# Fitting a nanobody to the strands of TFB5

How do you grip a protein surface where exposed backbone, greasy side chains and charges sit side by side? Backbone needs hydrogen-bond partners, hydrophobic groups need cover, and charges are costly to bury unpaired. That is the problem at this site on TFB5, a subunit of the general transcription and DNA repair factor IIH, here from an oomycete.

The target sequence: MPIVNKGVLVKCDPATKQYLLHLNETAVQHRFVIEDLDETHLFVVPDPKVIAFIEKKMDEWNEKNTYQPPTG

The starting nanobody: DVQLVESGGGSVQAGGSLRLSCAASGKTDGLDWMGWFRQAPGKEREGVAAGDVVDGPTYYADSVKGRFTVSLDNAENTVYLQMNSLKPEDTALYYCAAIITAGPGGVIAPAELYWGQGTQVTVSS

Folding the sequences together gives this model.
Amino acid sequence: MPIVNKGVLVKCDPATKQYLLHLNETAVQHRFVIEDLDETHLFVVPDPKVIAFIEKKMDEWNEKNTYQPPTG
Amino acid sequence: DVQLVESGGGSVQAGGSLRLSCAASGKTDGLDWMGWFRQAPGKEREGVAAGDVVDGPTYYADSVKGRFTVSLDNAENTVYLQMNSLKPEDTALYYCAAIITAGPGGVIAPAELYWGQGTQVTVSS
Repeated sequence: MPIVNKGVLVKCDPATKQYLLHLNETAVQHRFVIEDLDETHLFVVPDPKVIAFIEKKMDEWNEKNTYQPPTG
Repeated sequence: DVQLVESGGGSVQAGGSLRLSCAASGKTDGLDWMGWFRQAPGKEREGVAAGDVVDGPTYYADSVKGRFTVSLDNAENTVYLQMNSLKPEDTALYYCAAIITAGPGGVIAPAELYWGQGTQVTVSS
């Protein structure tokens, strides 16, 4: 009775993963996480629009994490 | 096309030890990650420990740190979970999971997630 899911593996550092989990809970477009595997791995739906969204958000997050002053 | 077979579960008293094994067989080209999850009755399934084929152990849940050790045998496509200092709260059905990737490398890759059938661990006080 093995279960198999098709999807996309996303590898990222723990801070980026927490950001993606936050987006998964709050983004109005859709929930995209199939399984939270560990601190650096997520398994997500294989929808090309979702993948493009994730890539865009990861790029934006990585730029913000290169020493960013607090926004206020 | 991939089968995961767990073994090593059983009953033990609190403070005891068990060692779980999970062997992946079939079309295992692209095996990238293996991990352990558990589910107790009436609770959500939770991640316990995991590793990848490059770095070995990569993750432990806070509730098991210092007590559980995950290890991978890449030659046998097998992941182990050594469980020491077991508590009744560790009682659960333990599932093996594996990720097979099929695309170019990098941080985002097409993949399949496989689950085993689970092995029961029961810890009595």

Numbering runs sequentially along each chain, with no antibody scheme. All structures and binding changes here are computed, and none has been checked by measurement.

The nanobody's CDR3 loop pairs backbone to backbone with the target's N-terminal stretch, from I3 to K11. CDR1, CDR2 and the framework meet the region from target E35 to H41. Each mutant is built on, and compared with, the best design so far: the incumbent.

## 1. V107W + A111Y

Binder V107 and A111 make backbone hydrogen bonds to target K11 and G7. With both swapped, the model finds binding far less likely. It cannot place the nanobody with confidence, so there are no new contacts to read. The large rings may leave too little room for the strands to pair.

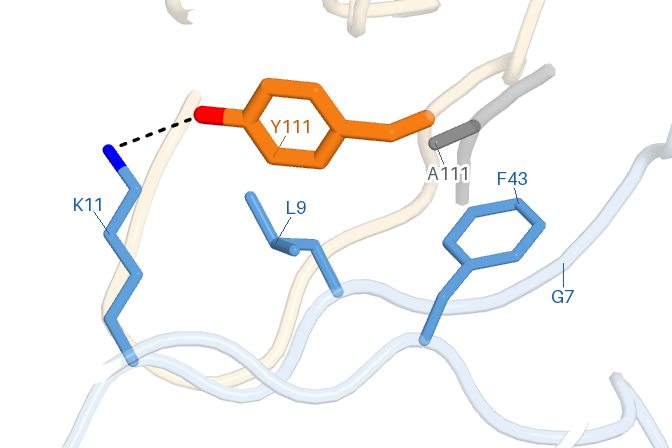
A111Y near target G7, L9, K11 and F43, with the old side chain gray, the new one orange and target residues blue. In every panel, a dashed line is a polar contact in that particular model; some don't hold up in repeat predictions, and the text doesn't count them.

## 2. D32P + L113F

In CDR1, D32 forms a salt bridge with target K11. Binder L113 bonds to the backbone of target N5 and rests against E35 and F43. Predicted binding becomes much less likely.

P32 touches target L9 but cannot replace the charge pair. F113 adds target L37, while binder W115 loses target E35 and binder Q117 gains a bond to target M1. The missing salt bridge and the bulkier ring are both plausible costs.

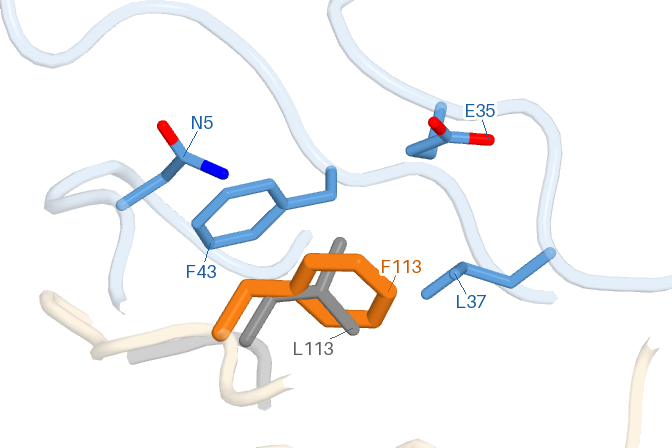
L113F beside target N5, E35, L37 and F43.

## 3. V107H + E112I

Binder V107 pairs with target K11, and binder E112 lies against target V4. The model rates this mutant about as likely to bind as the incumbent. H107 keeps the backbone bond and reaches target M58 on the helix, while I112 only grazes its neighbors. Small gains and losses may cancel.

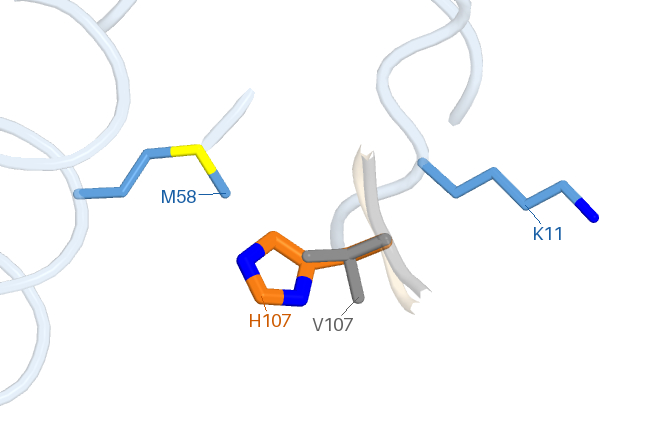
V107H with target K11 and M58.

## 4. T101L + I108L

Binder T101 just brushes target L9, and binder I108 sits against strand residue V10 and helix residue E55 of the target. This pair is more likely to bind, by the model, and becomes the incumbent.

L101 still makes little contact, but L108 adds target V8. Leucine branches farther from the backbone than isoleucine, which may suit the space between strand and helix, though either swap could be responsible.

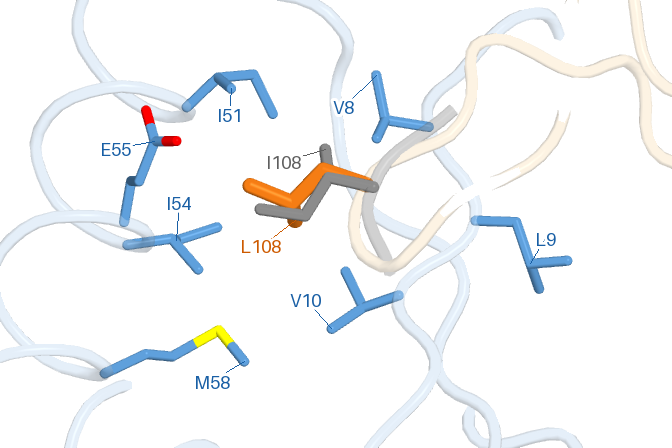
I108L among target V8, L9, V10, I51, I54, E55 and M58.

## 5. A50H + L113I

In CDR2, A50 hardly reaches target D38, while binder L113 covers target E35 and F43. The modelled chance of binding falls.

H50 bonds to the backbone of target L37, and I113 trades packing on E35 for N5. Binder L101 and E112 gain contacts, but binder F37 loses target L37 and binder Y59 loses target E39. The new bond may come at the expense of the surrounding fit.

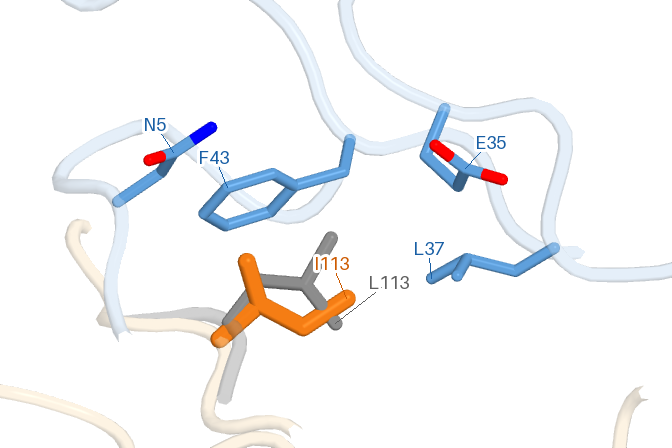
L113I beside target N5, E35, L37 and F43.

## 6. L101I + L113F

Binder L101 skims target L9, and binder L113 leans on target E35 and F43. The mutant is far less likely to bind, by the model. I101 remains peripheral and F113 again adds target L37, so the contacts don't explain the drop. Crowding by the ring is one possibility.

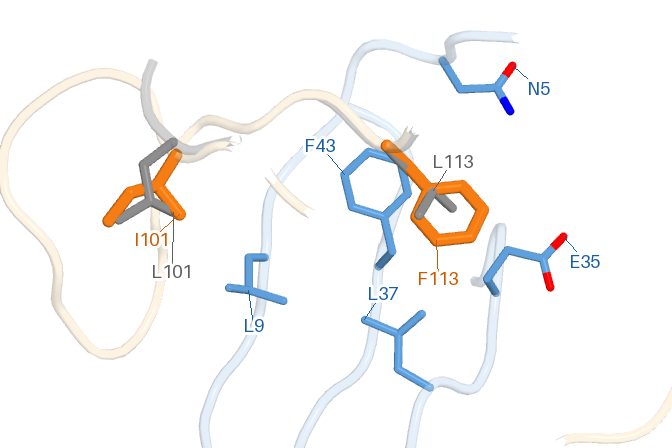
L101I and L113F with target N5, L9, E35, L37 and F43.

## 7. I99F + L101F

Binder I99 sits on a hydrophobic patch formed by target L9, L37 and F43, with binder L101 at its edge. Here the predicted likelihood of binding drops sharply, and no reliable docked structure emerges. Phenylalanine suits a greasy surface chemically, but these rigid rings may not fit together.

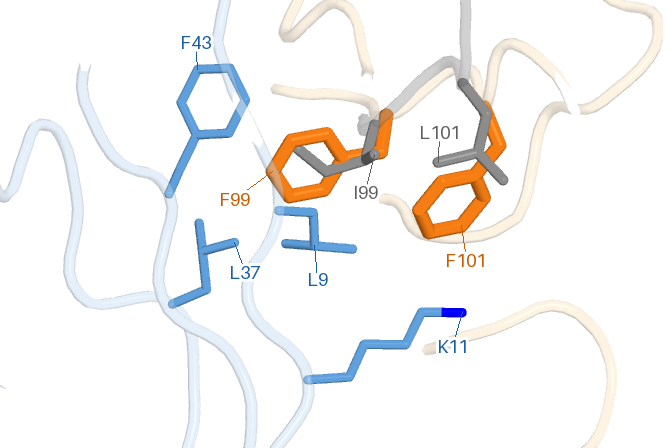
I99F and L101F near target L9, K11, L37 and F43.

## 8. I99L + L108I

Binder I99 spans target L9, L37 and F43, and binder L108 touches target V8, V10 and E55. By the model, binding is less likely.

L99 lets go of target L37 and I108 of target V8, although binder W115 gains a hydrogen bond to target N5. Both swaps preserve size and hydrophobicity, which points to shape as the cause.

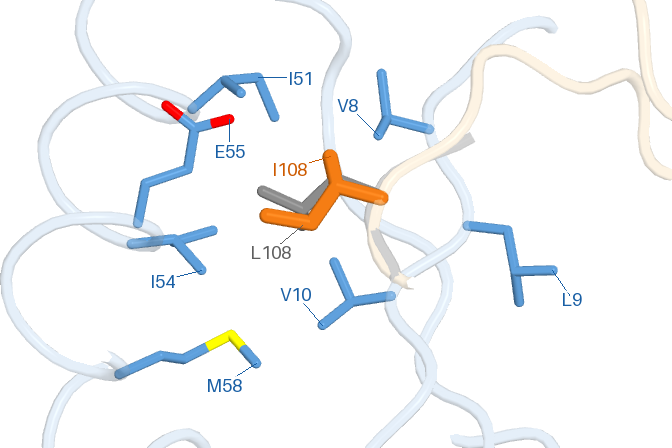
L108I among target V8, L9, V10, I51, I54, E55 and M58.

## 9. Y59T + G106E

Binder Y59 lies across target D38 and E39, and binder G106 scarcely meets target K11. The prediction is essentially unchanged, so the incumbent stays. T59 keeps only D38, and E106 forms no salt bridge with K11. A nearby opposite charge does not guarantee a pair.

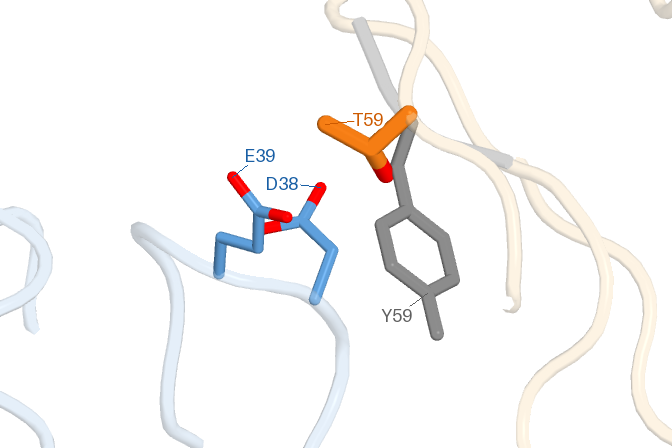
Y59T with target D38 and E39.

## 10. W33N + A109Y

Binder W33 covers target L37 and H41 and hydrogen-bonds to D38. Binder A109 pairs with the backbone of target L9. The model judges this mutant much less likely to bind.

N33 retains only a faint touch on target D38, while Y109 keeps its backbone bond and adds packing on target K11. Losing tryptophan's broad ring and hydrogen bond is the likelier cost, though tyrosine may contribute.

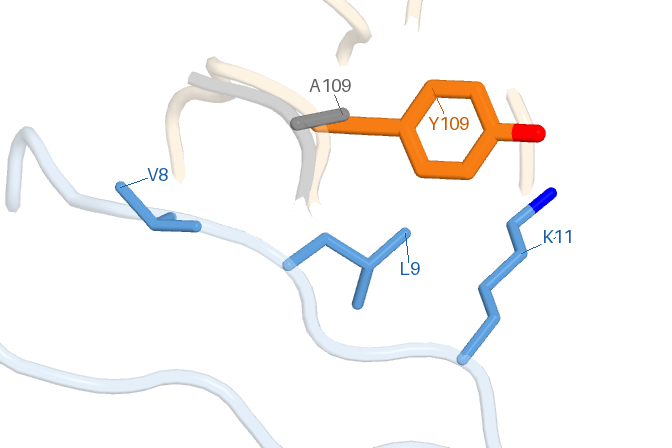
A109Y beside target V8, L9 and K11.

## 11. I99V + L113F

Binder I99 and L113 both contact target F43, with I99 also covering L9 and L37. Computed binding comes out less likely. V99 holds only target L9, and F113 extends to target L37. The larger residue apparently fails to make up for the smaller one.

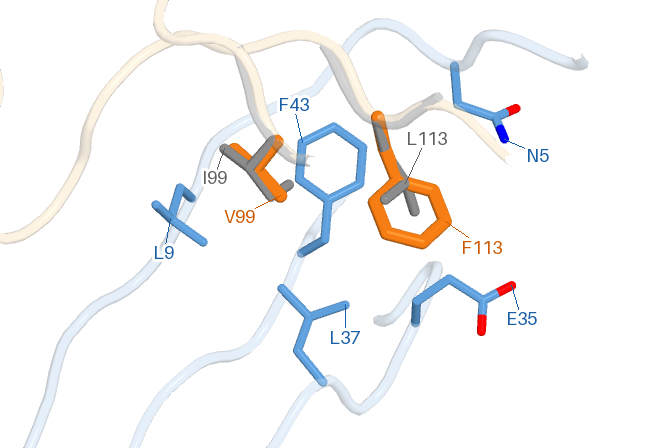
I99V and L113F with target N5, L9, E35, L37 and F43.

## 12. E112R + L113F

Binder E112 rests on target V4, next to binder L113 on target E35 and F43. The result is a lower predicted chance of binding. R112 adds target K6, putting like charges close together, and F113 adds target L37. Repulsion is possible, but F113 is a suspect too, having lost with every partner so far.

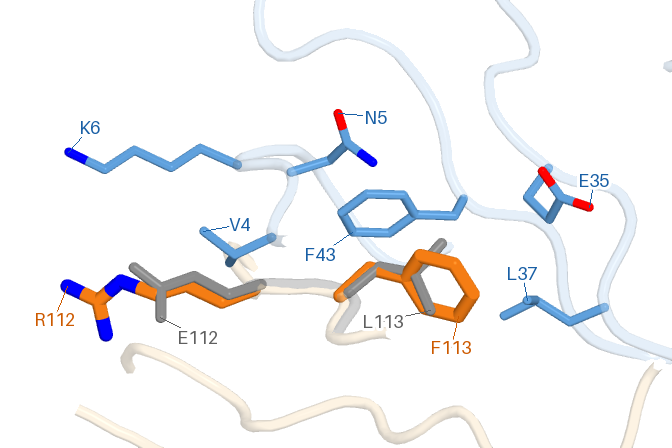
E112R and L113F with target V4, N5, K6, E35, L37 and F43.

## 13. L113I + Y114K

Binder L113 pairs with target N5 and packs against E35 and F43, while binder Y114 covers target V4. This combination is less likely to bind, by the model.

I113 keeps those contacts and binder E112 picks up target K6, but K114 finds no lasting partner. Binder W115 also loses its backbone bond to target I3, suggesting that this end of the pairing frays.

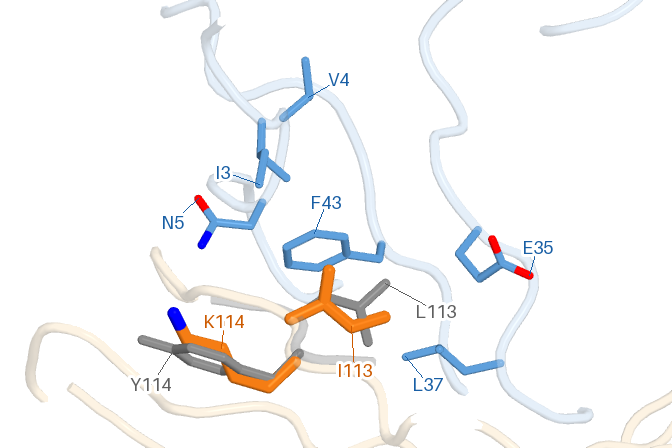
L113I and Y114K with target I3, V4, N5, E35, L37 and F43.

## 14. V107T + E112Y

In the incumbent, binder V107 pairs with target K11 and also touches M58. Binder E112 contacts target V4. The model makes this mutant more likely to bind, and it takes over as incumbent.

T107 gives up target M58 but keeps the backbone bond, and its branched shape suits a strand. Y112 lies on target V4 and K6, perhaps covering valine and lysine's hydrocarbon stem without adding a charge. Neither swap is tried alone, so the credit belongs to the pair.

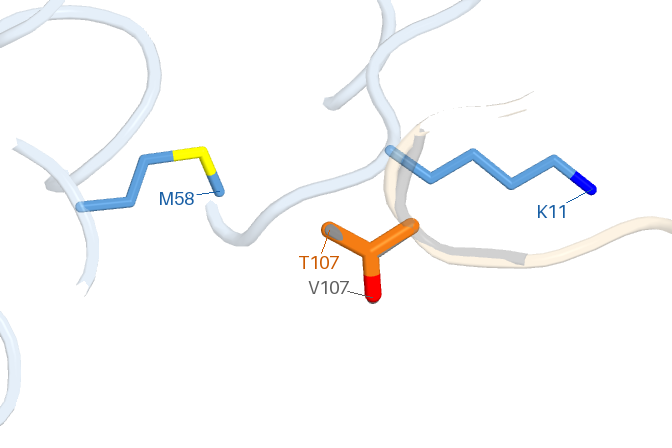
V107T with target K11 and M58.

## 15. L101T + A111G

Binder L101 barely meets target L9, and binder A111 bonds to the backbone of target G7. Binding becomes less likely in the prediction. T101 now packs against L9 and G111 keeps its bond, so the contacts offer no explanation. Glycine's flexibility may loosen the strand.

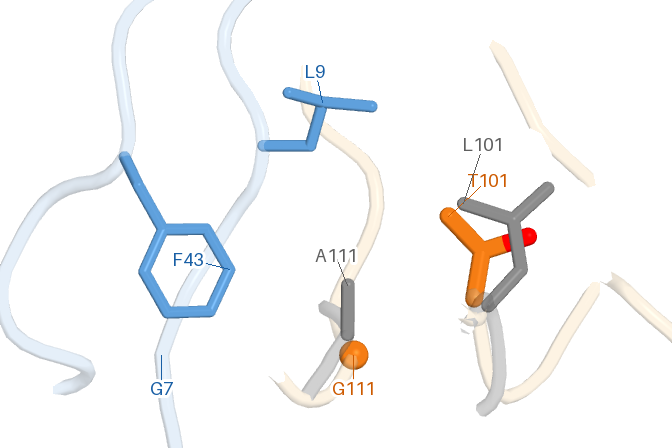
L101T and A111G near target G7, L9 and F43.

## 16. A50M + I99D

Binder A50 sits just within reach of target D38, and binder I99 covers target L9, L37 and F43. By the model, this mutant is far less likely to bind.

M50 packs against target D38, but D99 keeps only target L9, and binder F37 loses target L37. Binder L101 and W115 gain contacts with target L9 and N5. Placing a carboxylate against a hydrophobic patch is probably the main cost.

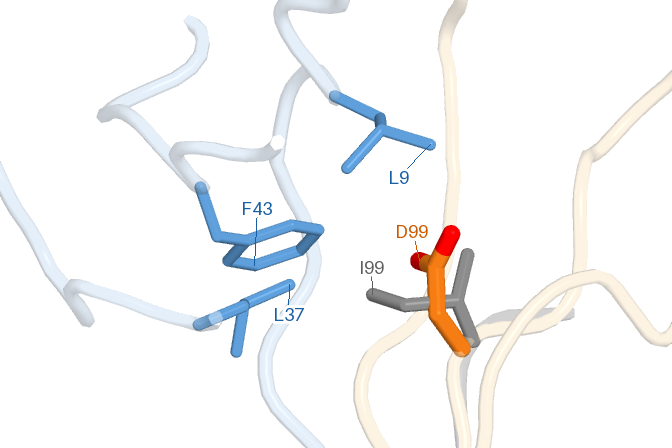
I99D facing target L9, L37 and F43.

## What this target wants

The best design is mutant 14, carrying T101L + V107T + I108L + E112Y. It has a confidently modelled interface and is predicted to be more likely to bind than the start.

Its sequence: DVQLVESGGGSVQAGGSLRLSCAASGKTDGLDWMGWFRQAPGKEREGVAAGDVVDGPTYYADSVKGRFTVSLDNAENTVYLQMNSLKPEDTALYYCAAIILAGPGGTLAPAYLYWGQGTQVTVSS

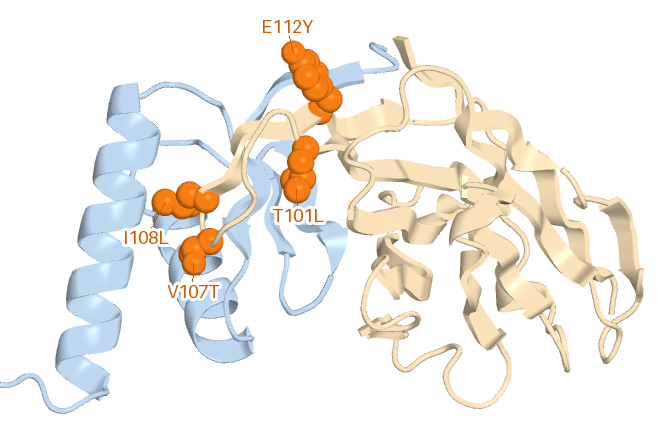
The whole final complex, target pale blue and binder pale orange, with side chains that differ from the start as orange spheres.

The predictions favor a CDR3 that extends the target's sheet, with binder positions 107, 109, 111, 113 and 115 bonding to the backbone of target K11, L9, G7, N5 and I3. They favor alanine at binder 109 and 111, isoleucine at 99 over the L9, L37 and F43 patch, and leucine at 113. The preferred design also has leucine at 101 and 108, threonine at 107, and tyrosines at 112 and 114 over target V4. Beyond CDR3, it keeps binder W33 and F37 on target L37, and salt bridges from binder D32 to target K11 and binder R45 to target E35.

Because swaps come in pairs, single-position preferences remain inferences. The predictions argue against replacing binder I99 or L113, enlarging A50, putting tyrosine at 109 or 111, or giving up D32, W33 or Y114. They favor side chains that fit the available space over bulk that merely adds contact.